A tryptophan on a surface loop is the most distinctive residue of this site, which also offers a phenylalanine and several polar and charged side chains. The target is a TlpA family protein disulfide reductase from Actinomycetota, possibly one domain of it.

Target sequence: MLKRSLILLFVLAACAGPAADAGDPSGAVRGDLPQISFEEFEAILTGLEKPAVVNVWASWCIPCRAEAPLLNAAFERYGDQVVFIGVDVQDTQAGAREFLDEFGLPFVHYFDPNRDIANKLGGFGVPNTFFFAPGGELINSHLGILDERTLALNIDELLNLSP

Starting minibinder, 70 residues: QKKEFKITPEDFFAKNPLNEEGVKKFMAALSDEMWELVQQADEDEDKDLKKQHAKTYYDLSKYVQERMNQ

Every structure here is modelled, and every effect on binding is a computed judgment of the interface, not a measurement. Mutations are always in the binder. Each mutant is built on the best design so far, called the current lead, and compared with it.

Lys24, in the binder's second helix, rests against the target's Phe124. Does Lys24Pro compromise predicted binding relative to the starting design?

Prediction: No, it's an improvement. Pro24 keeps the Phe124 contact, and its compact, nonpolar ring probably suits an aromatic surface better than a flexible, charged lysine. This mutant becomes the current lead.

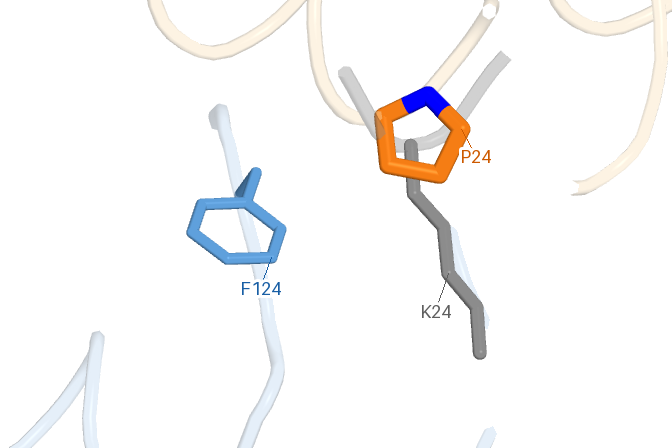
Lys24Pro beside target Phe124, with the old side chain in gray, the new one in orange and target residues in blue. Only one of the repeated predictions is pictured each time, with dashes for its possible hydrogen bonds; the description keeps to bonds found in a majority of the models.

In the third helix, Ala54 touches target Ile62, while Tyr57 lies against Trp60 and Val126 and hydrogen-bonds to the Val126 backbone. Can the Ala54Val and Tyr57Gly mutant out-bind the current lead?

Prediction: No, it falls far short, with no reliable binding arrangement. Glycine removes the ring and its hydrogen bond and tends to weaken helices, though the bulkier valine may share the blame.

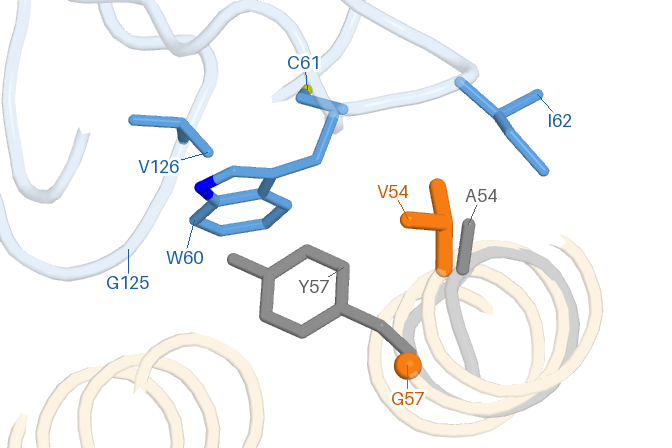
Tyr57Gly and Ala54Val laid onto the earlier pose, near target Trp60, Ile62 and Val126.

Met34, in the second helix, presses against target Trp60. Is Met34Leu an improvement over the current lead?

Prediction: No, it's a large step backward, and the model cannot place the binder with confidence. Leucine is also hydrophobic, so shape probably matters: an unbranched methionine can bend along a tryptophan ring in ways leucine cannot.

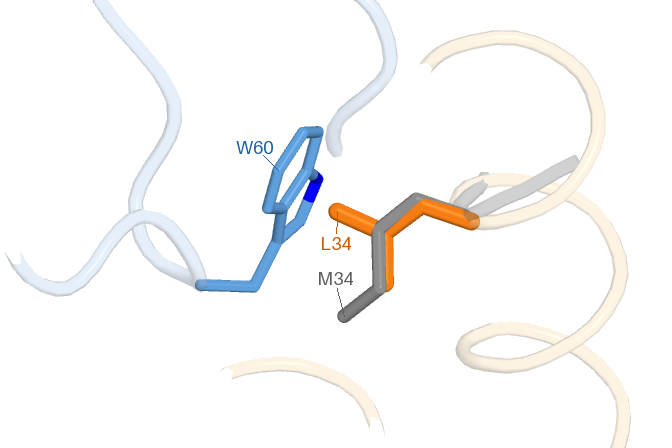
Met34Leu laid onto the earlier pose, beside target Trp60.

Ala28 in the second helix grazes target Phe124, and Tyr58 in the third covers Ile62 and Pro63. Is binding preserved, improved or reduced following Ala28Tyr and Tyr58Arg?

Prediction: Sharply reduced, with no dependable pose. Arginine brings charge to a nonpolar patch and the new tyrosine may crowd Phe124, but their effects cannot be separated.

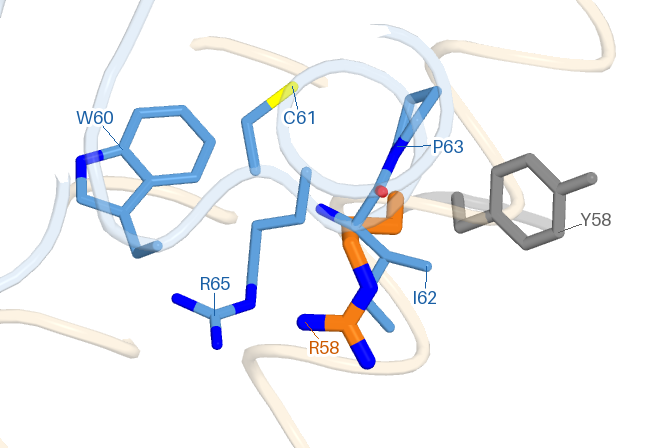
Tyr58Arg laid onto the earlier pose, near target Ile62, Pro63 and Arg65.

Ser31, in the second helix, hydrogen-bonds to target Gln90, and Tyr57 offers its hydroxyl near the Val126 backbone. Does the Ser31Gln and Tyr57Phe mutant outperform the current lead?

Prediction: No, it underperforms badly, and its placement is uncertain. Phenylalanine keeps the ring but lacks the hydroxyl, while glutamine may be too long for serine's spot. Either could be responsible.

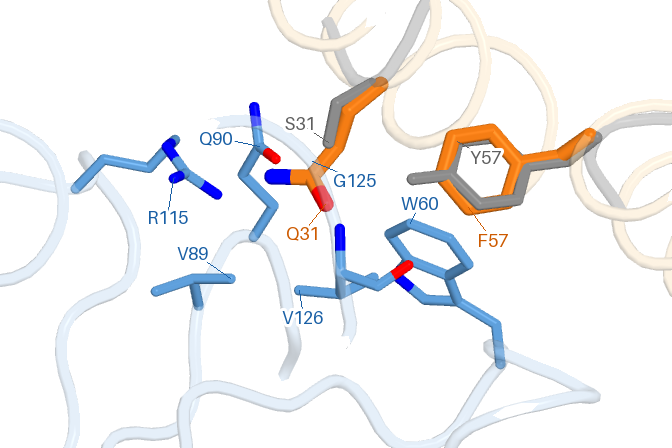
Ser31Gln and Tyr57Phe laid onto the earlier pose, near target Gln90, Trp60 and Val126.

One helical turn from Ser31 and its bond to target Gln90, the binder's Trp35 spreads over Gln90, Asp91 and Thr92. Could Ser31Gln with Trp35Gln cost the binder some of its grip?

Prediction: Yes, the grip loosens greatly, and no convincing pose emerges. Two flexible amides may fail to replace a short hydrogen bond and a broad ring, though neither mutation is tested alone.

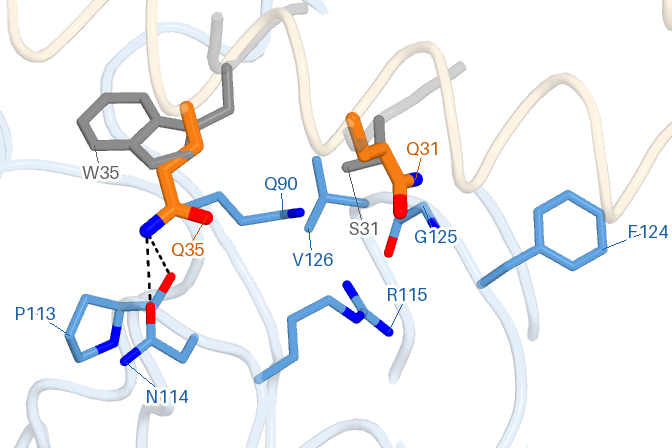
Trp35Gln and Ser31Gln near target Gln90, Pro113 and Arg115.

The binder's Pro24 meets target Phe124, and Ala54 meets Ile62. Do Pro24Val and Ala54Lys compromise binding relative to the current lead?

Prediction: Yes, severely, leaving the binder without a trustworthy position. A long, charged lysine may fit poorly against isoleucine, and valine may not reproduce proline's shape.

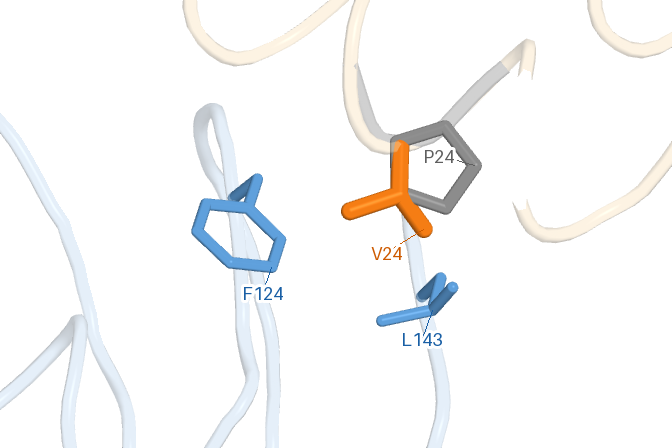
Pro24Val laid onto the earlier pose, near target Phe124 and Leu143.

Trp35 covers the target's Gln90 to Thr92 stretch, while Gln65, in the third helix, only brushes Leu143 and Gly144. Can the Trp35Gly and Gln65Asn mutant out-bind the current lead?

Prediction: No, it falls well short. Gly35 hardly reaches Gln90, and Asn65 has no stable partner. The binder's Asp42 gains packing and a hydrogen bond with Thr92, and its Lys47 forms a salt bridge with Glu98. However, binder Met27 leaves Gly125, Asp32 loses its hydrogen bond to Gln90, and Ala54 leaves Ile62. The gains apparently do not cover the losses in this combination.

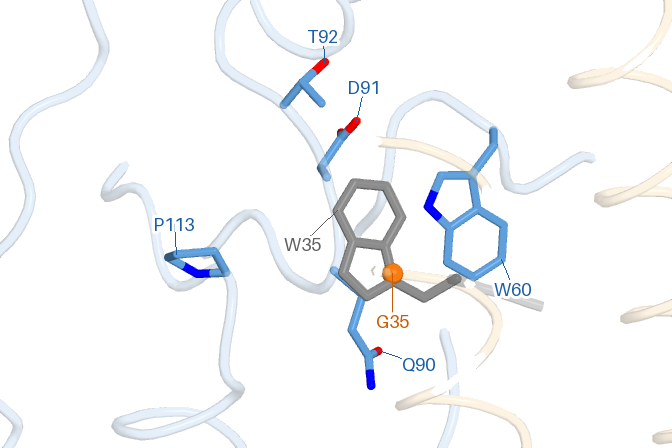
Trp35Gly near target Gln90, Asp91 and Thr92.

Tyr57 both packs against target Trp60 and Val126 and bonds to the latter's backbone. Is Tyr57Asn, on its own, an improvement over the current lead?

Prediction: No, it's a major step backward, with no credible docking. Asparagine can form hydrogen bonds, but it probably lacks the reach and the aromatic surface needed here.

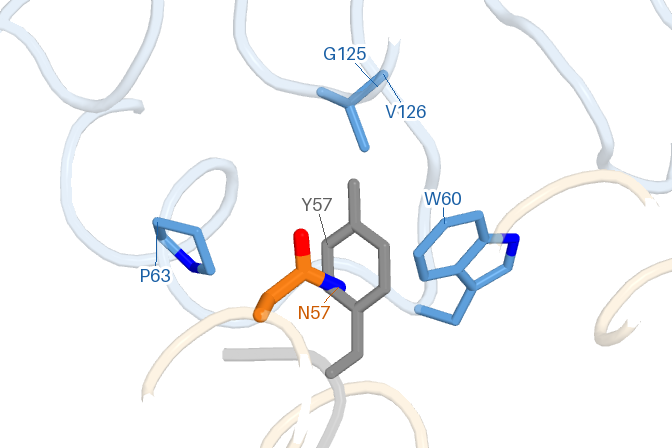
Tyr57Asn laid onto the earlier pose, near target Trp60 and Val126.

Trp35 still lies across target Gln90, Asp91 and Thr92. Is binding preserved, improved or reduced following Trp35Thr?

Prediction: Greatly reduced. The binder shifts, and Thr35 only skims Gln90 and Pro113. Binder Val23, Ser31 and Gln39 pick up packing with Phe124, Gln90 and Thr92 respectively, while Met27, Asp32 and Ala54 again lose their partners. Shrinking residue 35 seems to let the binder reseat, here without enough compensation.

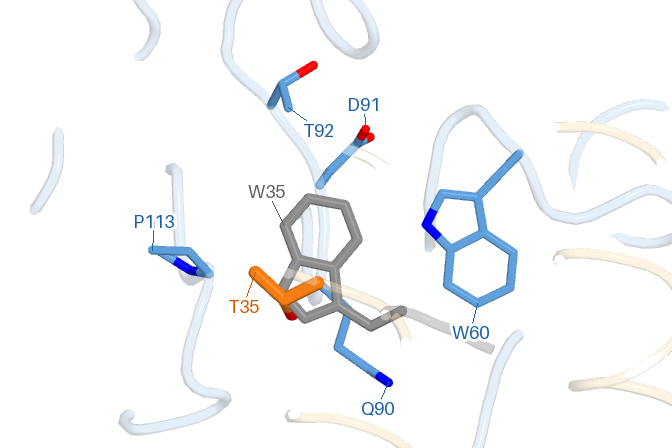
Trp35Thr near target Gln90, Thr92 and Pro113.

Val38, a turn beyond Met34, also sits against target Trp60. Does the Val38Ser mutant outperform the current lead?

Prediction: No, it underperforms by a wide margin, and no pose is well supported. Small, polar serine likely leaves part of the tryptophan uncovered.

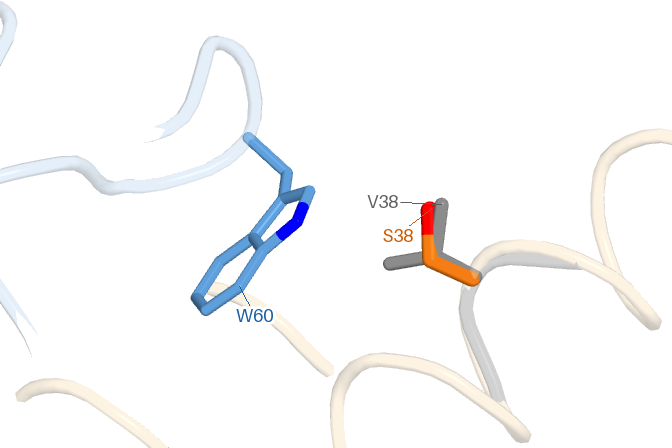
Val38Ser laid onto the earlier pose, beside target Trp60.

The binder's Pro24 nestles against target Phe124. Could Pro24Tyr cost the binder some of its grip?

Prediction: Yes, the grip loosens drastically, and the binder's position becomes doubtful. Aromatic rings can pair well, but tyrosine may be too bulky for a spot that proline fits.

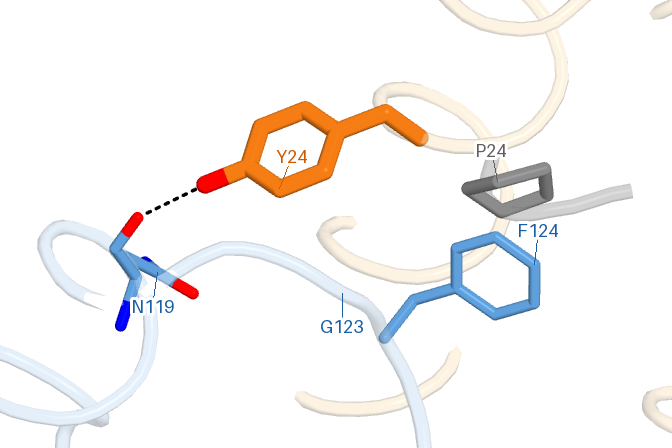
Pro24Tyr near target Asn119, Gly123 and Phe124.

Ser31 hydrogen-bonds to target Gln90, and Trp35 packs over Gln90, Asp91 and Thr92. Do Ser31Asp and Trp35Gly compromise binding relative to the current lead?

Prediction: No, it's a large improvement. The pose shifts, with Asp31 packing against Gln90 and Arg115 and forming a salt bridge to that arginine, while Gly35 scarcely touches Gln90. As in the earlier Gly35 mutant, binder Asp42 engages Thr92 and Lys47 pairs with Glu98, at the cost of the same Met27, Asp32 and Ala54 contacts.

The Arg115 salt bridge plausibly makes this trade worthwhile, with glycine perhaps making room. The earlier mutant also carried Gln65Asn, however, so the comparison does not isolate Asp31. Both mutations join Pro24 in the current lead.

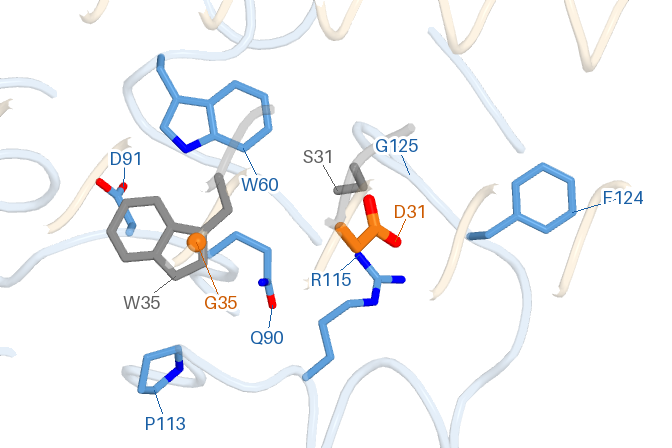
Ser31Asp and Trp35Gly near target Gln90, Asp91 and Arg115.

Met27, in the second helix, now leans on target Phe124. Can the Met27Phe mutant out-bind the current lead?

Prediction: No, it roughly ties. Phe27 touches both Phe124 and Gly125, but binder Lys47 loses its bridge to Glu98 and Met68 leaves Phe124. The changes may cancel out, and Met27 stays.

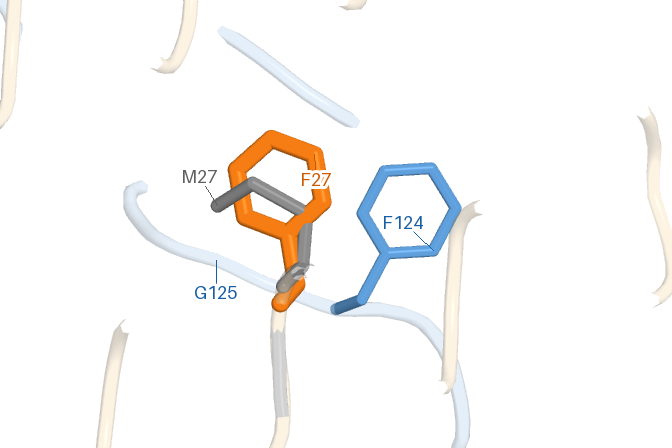
Met27Phe beside target Phe124 and Gly125, with the old binder laid onto the new pose.

Pro24 remains against target Phe124 in the shifted pose. Is Pro24Lys, which restores the starting residue, an improvement over the current lead?

Prediction: No, it's a step backward. Lys24 makes no consistent contact, binder Met68 loses Phe124, and binder Asp42 comes close to the target's similarly charged Asp91. Proline seems to help seat the binder against Phe124 in both poses.

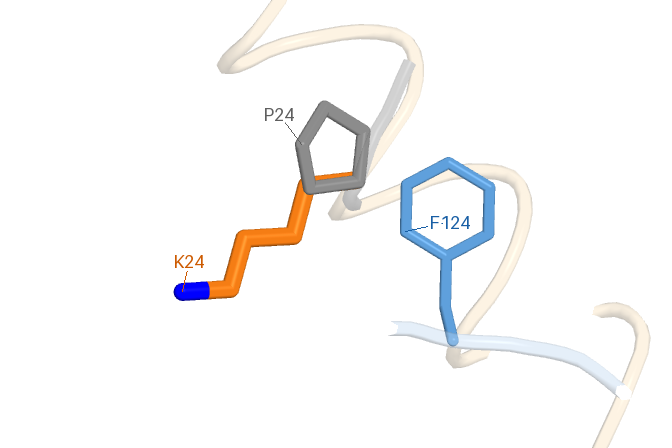
Pro24Lys beside target Phe124.

Lys2 sits in a loop at the start of the binder and has no lasting contact with the target. Is binding preserved, improved or reduced following Lys2Leu?

Prediction: Heavily reduced. Leu2 also stays clear of the target, yet binder Asp31 loses its packing with Gln90 and Met68 with Phe124. The contacts do not explain how so distant a mutation has this effect.

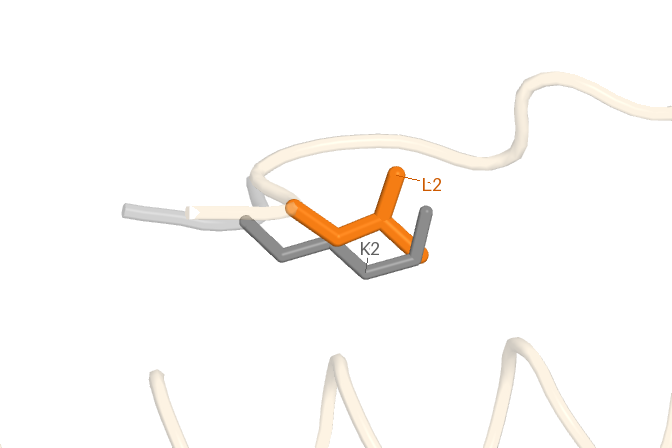
Lys2Leu, with no target residue close enough to be drawn.

The binder's Met34 and Tyr57 both rest on target Trp60. Does the Met34Ser and Tyr57Gln mutant outperform the current lead?

Prediction: No, it underperforms severely, with no believable pose. Smaller polar side chains probably strip the tryptophan of its nonpolar cover, though the share of each is unknown.

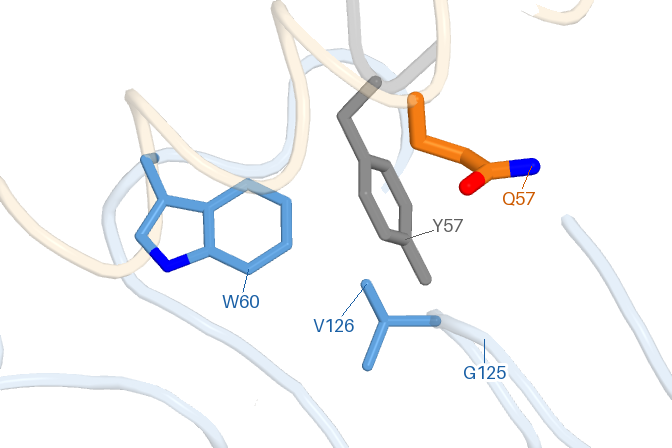
Tyr57Gln laid onto the earlier pose, near target Trp60, Gly125 and Val126.

The best design overall carries Lys24Pro, Ser31Asp and Trp35Gly. It is predicted to bind far better than the starting design, and its interface is modelled with confidence.

Final sequence: QKKEFKITPEDFFAKNPLNEEGVPKFMAALDDEMGELVQQADEDEDKDLKKQHAKTYYDLSKYVQERMNQ

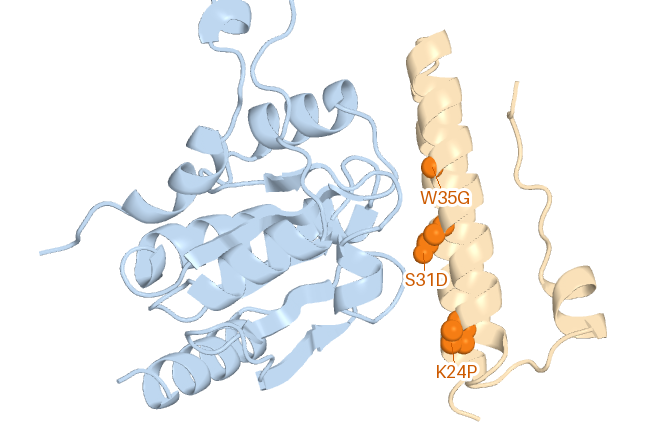
The whole final complex, with the target in pale blue, the binder in pale orange and the side chains that differ from the start as orange spheres.

The predictions favor a binder that surrounds the target's two aromatic residues with well-fitted nonpolar surfaces. Target Trp60 is covered by binder Met34, Val38, Ala54 and Tyr57, with Tyr58 against Pro63 nearby. Target Phe124 is met by Val23, Pro24, Met27, Gln65 and Met68. Compact proline is preferred at position 24, while 27 accepts either methionine or phenylalanine.

Around these patches, the predictions favor matched polar partners: an aspartate at binder position 31 for target Arg115, together with glycine at 35, plus Asp42 for Thr92 and Lys47 for Glu98. They disfavor small polar residues at 38 or 57, leucine at 34, lysine or tyrosine at 24, and shrinking residue 35 in the absence of Asp31. Even away from the interface, they favor keeping Lys2 over leucine.